Mutating an antibody against a winged helix-turn-helix regulator

The target is a winged helix-turn-helix transcriptional regulator from Erythrobacteraceae, possibly just one domain of the protein. Its site centres on β-strands and neighbouring loops, where hydrophobic side chains lie among charged ones.

Target sequence: MTDSSNPERCPSIEALRALAHASRLKILCTIGEGRLSVGEIEEATGIGQPGLSQQLRILRDAGLVVGERLAKQVFYIVDRSVLDDLVARIGAIIPRDASNTPRSPDTKSKPGSGAAFARVLR

Starting antibody Fv: VH: EVQLLESGGGLVQPGGSLRLSCAVSGITFNDRSMNWVRQAPGKGLEWIGIIYVNGLTFYATWAKGRFTISRDNSKNTVYLQMNSLRAEDTAVYYCARALDRDSSDFPFGLWGQGTLVTVSS VL: DIQMTQSPSSVSASVGDRVTITCQSSPSISGDLLSWYQQKPGKAPKLLIYEASSLQSGVPSRFSGSGSGTDFTLTISSLQPEDFATYYCGGFSLSGFARTFGGGTKVEIK

This is the structural model for those sequences.
């Protein structure tokens, strides 16, 4: 075994750590596909200062958000491509063949989207 | 003093591809978002898209799918990849951004001199 | 995406005349996100006015900007020979990511 790993298939532990926090997930979901100022994020999430600024810094350092100076405020935008890459790398832990339609995609409880992980615990 | 310099323009056949470069001198390349703007002969200014410091991009609706903006921090350069070129893509192409001293990332205080792309059969 | 409708498309004026150019946005935008540019033939655009009314460094005081919401105005109080150029407004709405320019106003000296 000449290569003990394939790091390009594995998700970044730093990105996973940045996502594994209730407040940071709430911030990302609240911003969504748009942009929000720090004040708008505070109002929508209920996360006060200085905690909000600390969480935004963690997200920014992980590349999950970018700051933008507009209209005398700082706005945050979610970098969807970082999320898309993370999802792809999670899926690539056990690569899937290109095959005919597997199971119906109708439910989240179906094992196809994470069968091994979904059976761990609730 | 900060300068922007576009390069890579020239004559290309319809259906062809071309990559333009915008080199940044005199500042830290990754301090501000960069925009591409074009101007067809005798016509007005048309925004193409933006790349943010972290590489996030957005495009004008008409440019999506054919034009791609990227950056190379090691070369202090932003690129515009143009595919499936048409006669109506004939234009001078500019890169533009805010000045370092501006409190906002929007007003385009800094422009390159432009590079001409001619799409002709 | 926003639309920036600029008028007139051209104007012919004499040295010393007051020239007024208008720009209308749809939808309304913050004045902080409205700019005016001058472009002379063969040259890149030059920023004149930012934040609707703030004069960029090095721009003569005969240029001024005003307006808010949907209606914005660039005024040249006393036209000079070097003011022959095309003028553009540029705008941006916080609800999207696209920047938009007006169609331009060509100012010709009689």
């Amino acid at each position: 075994m000449t290569d003990s790993s394939n790091p390009e298939r594995c998700p970044s532990i730093e990105a996973l750590r940045a996502l594994a926090h209730a407040s940071r997930l709430k911030i990302l979901c609240t911003i969504g596909e748009g942009r929000l100022s720090v004040g708008e994020i505070e109002e929508a999430t209920g996360i006060g200062q200085p905690g909000l600024s600390q969480q935004l810094r963690i997200l920014r350092d992980a590349g999950l958000v970018v700051g933008e100076r507009l209209a005398k405020q700082v706005f945050y935008i979610v970098d969807r491509s970082v999320l898309d890459d993370l999802v792809a790398r999670i899926g690539a832990i056990i690569p899937r063949d290109a095959s005919n339609t597997p199971r119906s995609p109708d439910t989240k409880s179906k094992p196809g989207s994470g069968a091994a992980f979904a059976r761990v615990l609730r | 003093e900060v300068q922007l310099l576009e390069s890579g323009g020239g004559l290309v056949q319809p259906g062809g591809s071309l990559r333009l470069s915008c080199a940044v001198s005199g500042i830290t390349f990754n301090d501000r978002s960069m925009n591409w703007v074009r101007q067809a002969p005798g016509k007005g200014l048309e925004w193409i898209g933006i790349i943010y410091v972290n590489g996030l991009t957005f495009y004008a609706t008409w440019a999506k799918g054919r034009f791609t903006i990227s950056r190379d921090n090691s070369k202090n350069t932003v690129y515009l990849q143009m595919n499936s070129l048409r006669a109506e893509d004939t234009a001078v192409y500019y890169c533009a951004r805010a000045l370092d001293r501006d409190s906002s990332d929007f007003p385009f205080g800094l422009w390159g001199q432009g590079t001409l792309v001619t799409v002709s059969s | 995406d926003i639309q920036m409708t600029q008028s007139p498309s051209s104007v012919s004026a004499s040295v010393g005349d007051r020239v007024t150019i208008t720009c209308q946005s749809s939808p309304s935008i913050s004045g902080d996100l409205l700019s005016w540019y001058q472009q002379k033939p063969g040259k890149a655009p030059k920023l004149l006015i930012y934040e609707a009314s703030s004069l960029q460094s090095g721009v003569p005081s005969r240029f001024s900007g005003s307006g808010s919401g949907t209606d914005f105005t660039l005024t040249i109080s006393s036209l000079q020979p070097e003011d022959f150029a095309t003028y553009y407004c540029g705008g941006f709405s916080l609800s999207g990511f696209a920047r938009t320019f007006g169609g331009g106003t060509k100012v010709e000296i009689k």

All structures and binding effects described here are computed, and none is measured. Antibody residues carry H: for the heavy chain or L: for the light chain, target residues have no prefix, and numbering is sequential along each chain.

In the starting model, CDR-H2 covers V66, E68 and I77, while CDR-H3 hydrogen-bonds to the backbone of R69. The light chain surrounds L70 and reaches the loop residues R35 and K72. This design is the first running best, and each step mutates whichever design holds that place.

Step 1. What happens when L:F97→S puts a small polar side chain in CDR-L3?

Prediction: Computed binding goes down sharply, and the mutation is dropped. The phenylalanine rests against G34, R35 and I77, whereas the serine variant cannot be placed reliably on the target. Serine probably offers too little nonpolar surface to cover this patch.

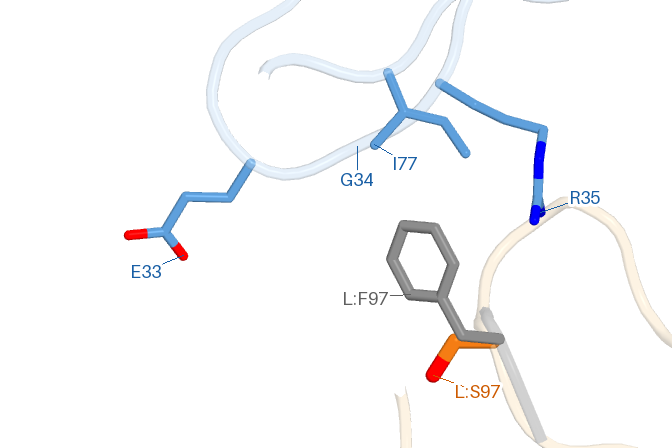
L:F97→S overlaid on the earlier pose near E33, G34, R35 and I77, with the old side chain gray, the new one orange and target residues blue. Here and below, any dashes link polar atoms that lie close in one sampled model; only those that persist from model to model count as bonds in the text.

Step 2. How do H:S103→R in CDR-H3, L:E51→D in CDR-L2 and L:F92→Y in CDR-L3 fare together?

Prediction: Predicted binding is greatly reduced, so the starting design stays. Beforehand, H:S103 grazes R69, L:E51 forms a salt bridge with K72, and L:F92 lies against R35 and L70. The variant has no dependable pose. Arginine might repel R69, the shorter aspartate might miss K72, or the tyrosine hydroxyl might fit poorly, but these effects cannot be separated.

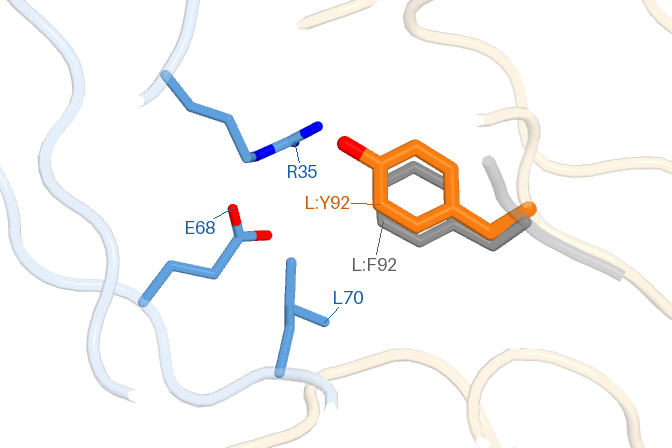
L:F92→Y overlaid on the earlier pose, with R35, E68 and L70.

Step 3. Does exchanging one ring for another in CDR-H2, through H:F58→H, matter?

Prediction: The exchange is predicted to diminish binding greatly and is not kept. Phenylalanine packs against I77, which histidine hardly reaches. Elsewhere, the salt bridge from L:E51 to K72 disappears, as does the close approach of the positive L:R99 and R35. A smaller, more polar ring may suit isoleucine less well, and the distant changes suggest a wider shift in the interface.

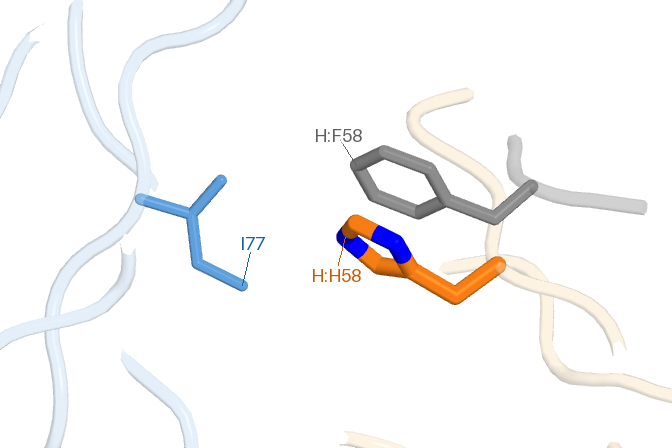
H:F58→H beside the target's I77.

Step 4. What does L:F92→L do in CDR-L3?

Prediction: Predicted binding is improved, and this variant becomes the running best. Phenylalanine contacts both R35 and L70, while leucine retains only L70. In the heavy chain, H:D105 gains packing against E68. A smaller hydrophobic side chain may let the antibody settle more comfortably while still covering L70, so losing a contact need not be costly.

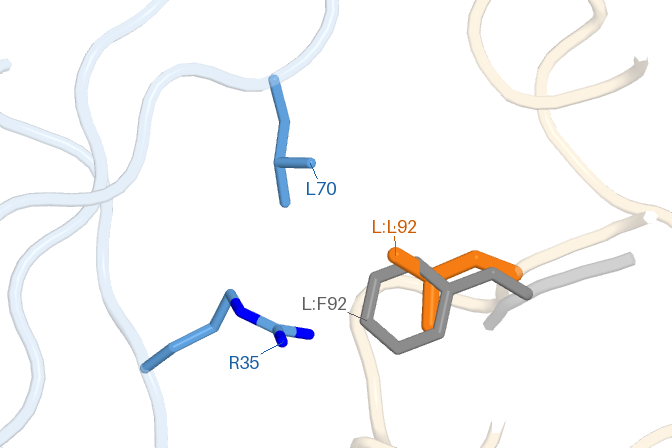
L:F92→L with the target's R35 and L70.

Step 5. What follows when L:A98→S adds a hydroxyl to CDR-L3?

Prediction: Computed binding is essentially unchanged, and the running best keeps its alanine. Neither residue makes lasting contact with the target, so the hydroxyl presumably has little to gain or disturb.

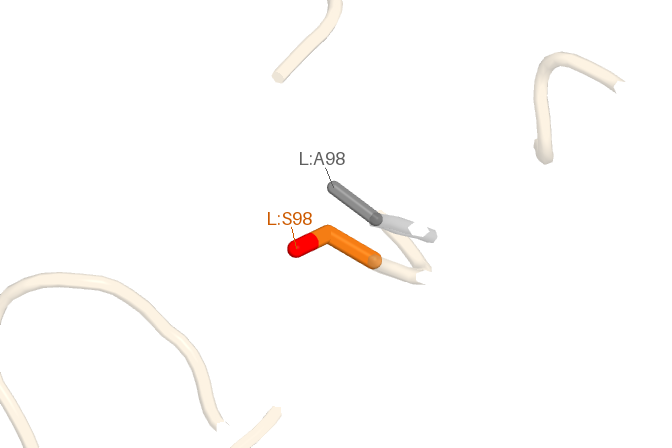
L:A98→S, with no target residue near enough to draw.

Step 6. How does CDR-L3 respond to L:G96→Y?

Prediction: Computed binding falls steeply, so glycine stays. Both residues hydrogen-bond to R35 through their own backbone, and the contacts therefore do not explain the loss. Glycine can adopt backbone angles that strain other residues, and the loop may depend on that freedom.

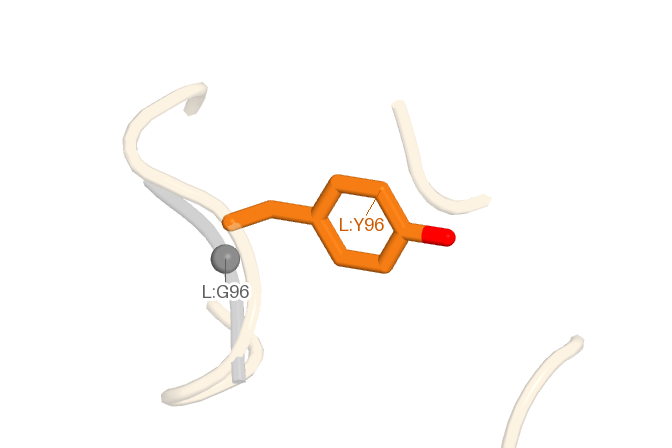
L:G96→Y, with no target residue within drawing range.

Step 7. What comes of combining H:N54→Y in CDR-H2, H:S104→P in CDR-H3 and L:A98→P in CDR-L3?

Prediction: The combination is predicted to boost binding, and all three mutations join L:F92→L in the running best. H:N54 packs against V66 and hydrogen-bonds to D79, whereas the tyrosine lies on G63. H:S104 gives up a hydrogen bond to the R69 backbone, leaving a proline that only brushes R69. Like the alanine before it, L:P98 has no steady contact.

Elsewhere, the backbone of H:L56 gains a hydrogen bond to S81, and that of H:R101 gains one to R69. The like charges of H:D105 and E68 are no longer close. H:F58 also stops packing on I77, so losing that contact is unlikely to explain step 3 alone. Proline restricts the backbone and may steady these loops, but no single mutation can take the credit.

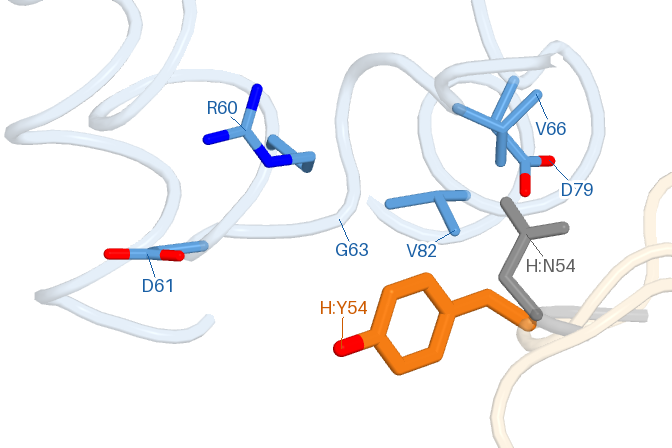
H:N54→Y among the target's R60, D61, G63, V66, D79 and V82.

Step 8. What if each heavy-chain CDR changes, with H:R32→H in CDR-H1, H:G55→L in CDR-H2 and H:D105→K in CDR-H3?

Prediction: Predicted binding is much reduced, and the set is discarded. In the running best, H:R32 sits near the similarly charged R69, and H:G55 skims D79 and S81. H:D105 packs against E68 and hydrogen-bonds to the R69 backbone through both its main chain and its side chain. No trustworthy pose emerges for the variant. Histidine might ease repulsion, but lysine removes a hydrogen-bond acceptor and brings a new positive charge near R69, while leucine could crowd CDR-H2.

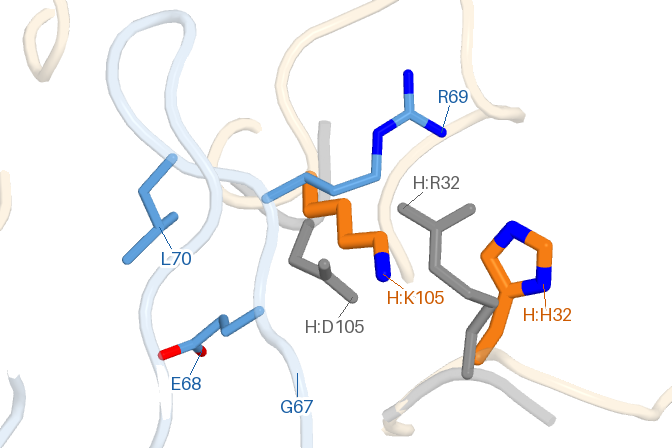
H:D105→K and H:R32→H overlaid on the earlier pose, with G67, E68, R69 and L70.

Step 9. Where do H:D102→Y in CDR-H3, L:L33→D in CDR-L1 and L:F97→L in CDR-L3 lead?

Prediction: Computed binding goes far down, and none is carried forward. Before mutation, the H:D102 backbone hydrogen-bonds to R69, L:L33 covers L70 and A71, and L:F97 leans on R35 and I77. Afterwards the placement is uncertain. Burying aspartate against nonpolar residues is a plausible cost, as is losing the L:F97 ring again, though the tyrosine may also contribute.

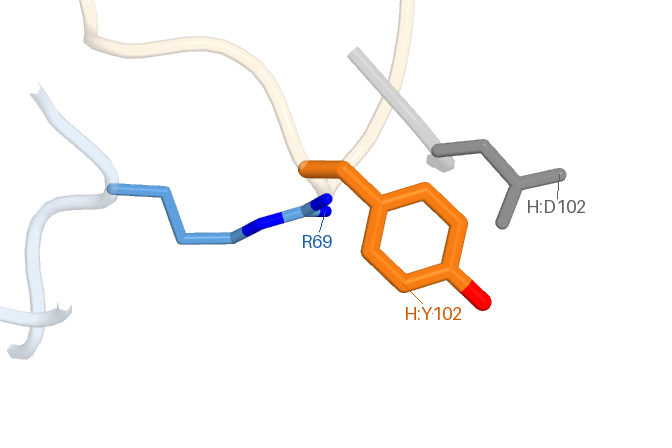
H:D102→Y overlaid on the earlier pose, beside R69.

Step 10. What is the effect of an acidic side chain in CDR-L3, introduced by L:G96→E?

Prediction: A large drop in predicted binding leaves the running best as it is. The backbone hydrogen bond to R35 persists, but glutamate forms no salt bridge with that arginine, and L:D32 loses its bridge to K72. Since tyrosine and glutamate both fare badly despite their different chemistry, this position probably favors having no side chain.

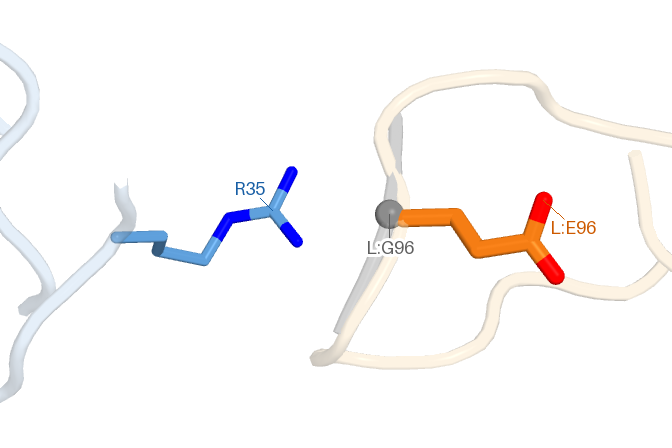
L:G96→E beside the target's R35.

Step 11. How does a more hydrophobic heavy chain behave, with H:G55→L in CDR-H2 plus H:S103→F and H:D105→L in CDR-H3?

Prediction: These mutations are predicted to diminish binding severely and are set aside. H:G55 lightly touches D79 and S81, H:S103 lightly touches R69, and H:D105 bonds to the R69 backbone. The variant's contacts cannot be read with confidence. Leucine cannot reproduce the aspartate's side-chain hydrogen bond, which may matter. However, both replacements of H:D105 come with H:G55→L, so neither position is tested alone.

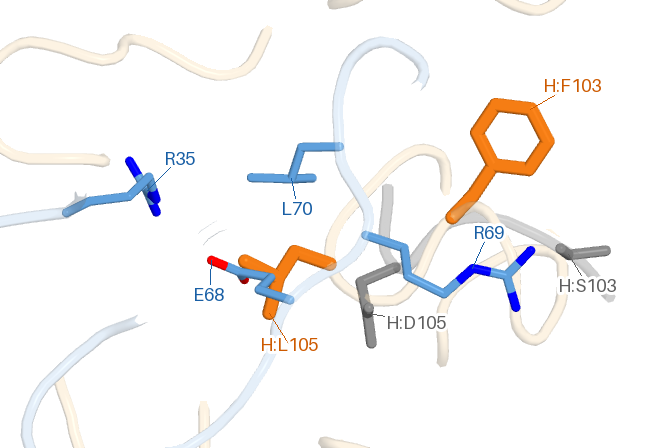
H:D105→L and H:S103→F overlaid on the earlier pose, with R35, E68, R69 and L70.

Step 12. What results from H:F106→W in CDR-H3, L:D32→E in CDR-L1 and L:E51→M in CDR-L2?

Prediction: Computed binding goes down heavily, and the running best stands. There, H:F106 just reaches R69 and L70, L:D32 packs against A71 and K72, and both L:D32 and L:E51 pair with the charge of K72. The variant finds no convincing pose. Methionine removes a negative charge, while the longer glutamate and bulkier tryptophan may upset the fit.

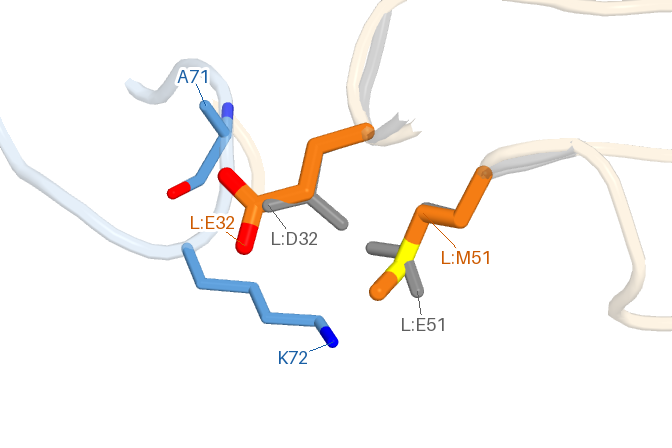
L:D32→E and L:E51→M overlaid on the earlier pose, with A71 and K72.

Step 13. What does an aromatic ring do in CDR-H2, through H:L56→F?

Prediction: Predicted binding is strongly reduced, so leucine remains. It nestles against I77 and D79 while its backbone hydrogen-bonds to S81. With phenylalanine, the complex is no longer modelled confidently. Both side chains are hydrophobic, so the size and rigid shape of the ring are the likely problem.

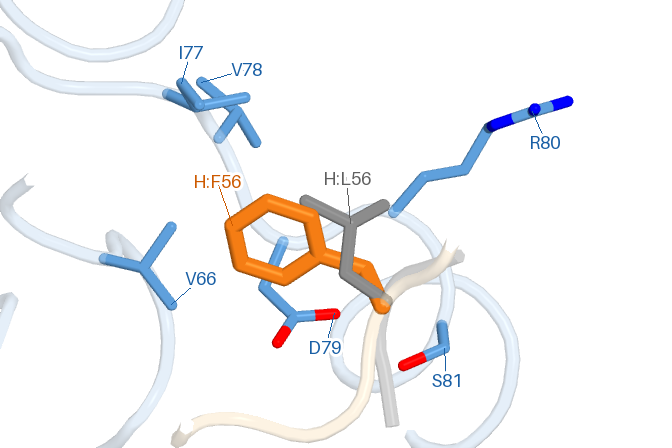
H:L56→F overlaid on the earlier pose, with V66, I77, V78, D79, R80 and S81.

Step 14. How does H:S103→R in CDR-H3 fare alongside L:S93→N and L:S95→L in CDR-L3?

Prediction: Computed binding goes down by a wide margin, and the serines are retained. Each makes only glancing contact, H:S103 with R69 and the light-chain pair with R35, and the variant yields no reliable pose. Larger residues may lack room here. H:S103→R also appears in step 2, which is consistent with repulsion from R69 but does not isolate it.

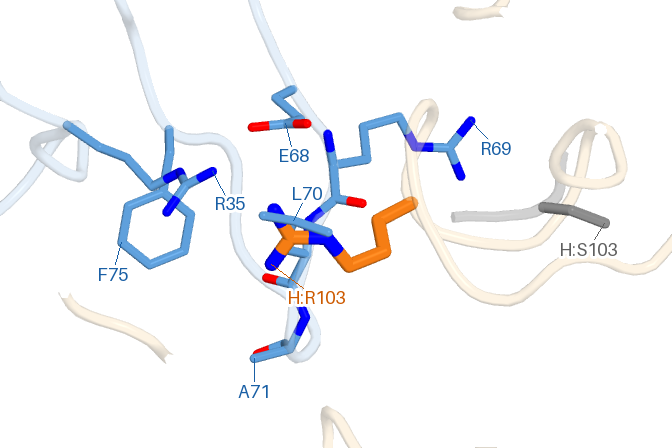
H:S103→R overlaid on the earlier pose, with R35, E68, R69, L70, A71 and F75.

The overall best is the design from step 7, carrying H:N54→Y, H:S104→P, L:F92→L and L:A98→P. Its predicted binding is improved over the start, and its interface is modelled with confidence.

Final sequence: VH: EVQLLESGGGLVQPGGSLRLSCAVSGITFNDRSMNWVRQAPGKGLEWIGIIYVYGLTFYATWAKGRFTISRDNSKNTVYLQMNSLRAEDTAVYYCARALDRDSPDFPFGLWGQGTLVTVSS VL: DIQMTQSPSSVSASVGDRVTITCQSSPSISGDLLSWYQQKPGKAPKLLIYEASSLQSGVPSRFSGSGSGTDFTLTISSLQPEDFATYYCGGLSLSGFPRTFGGGTKVEIK

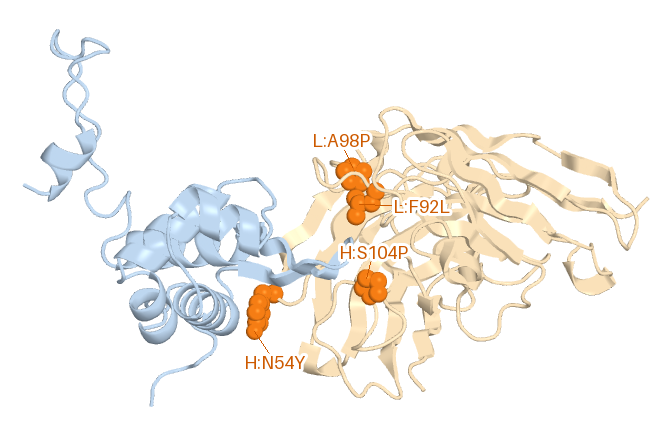
The whole final complex, with the target pale blue, the antibody pale orange and side chains that differ from the start as orange spheres.

Against this target, the predictions favor hydrophobic side chains of fitting size over the strands. H:Y52, H:L56 and L:F97 cover I77, while L:L33, L:L92 and L:L94 gather around L70. Single mutations support leucine over phenylalanine at H:56 and L:92, phenylalanine over serine at L:97, and phenylalanine over histidine at H:58. Tyrosine at H:54 and prolines at H:104 and L:98 are supported only as a group.

The favored model also supplies polar partners: acidic L:D32 and L:E51 for K72, H:Y52 and L:R99 for E68, and H:R101, H:D102 and H:D105 for hydrogen bonds with R69. The backbones of L:L94 and L:G96 engage R35, with glycine preferred at L:96. More tentatively, because the mutations come in groups, the predictions argue against adding positive charge near R69, placing an acid against L70, removing an acid beside K72, or enlarging the small residues at the rim.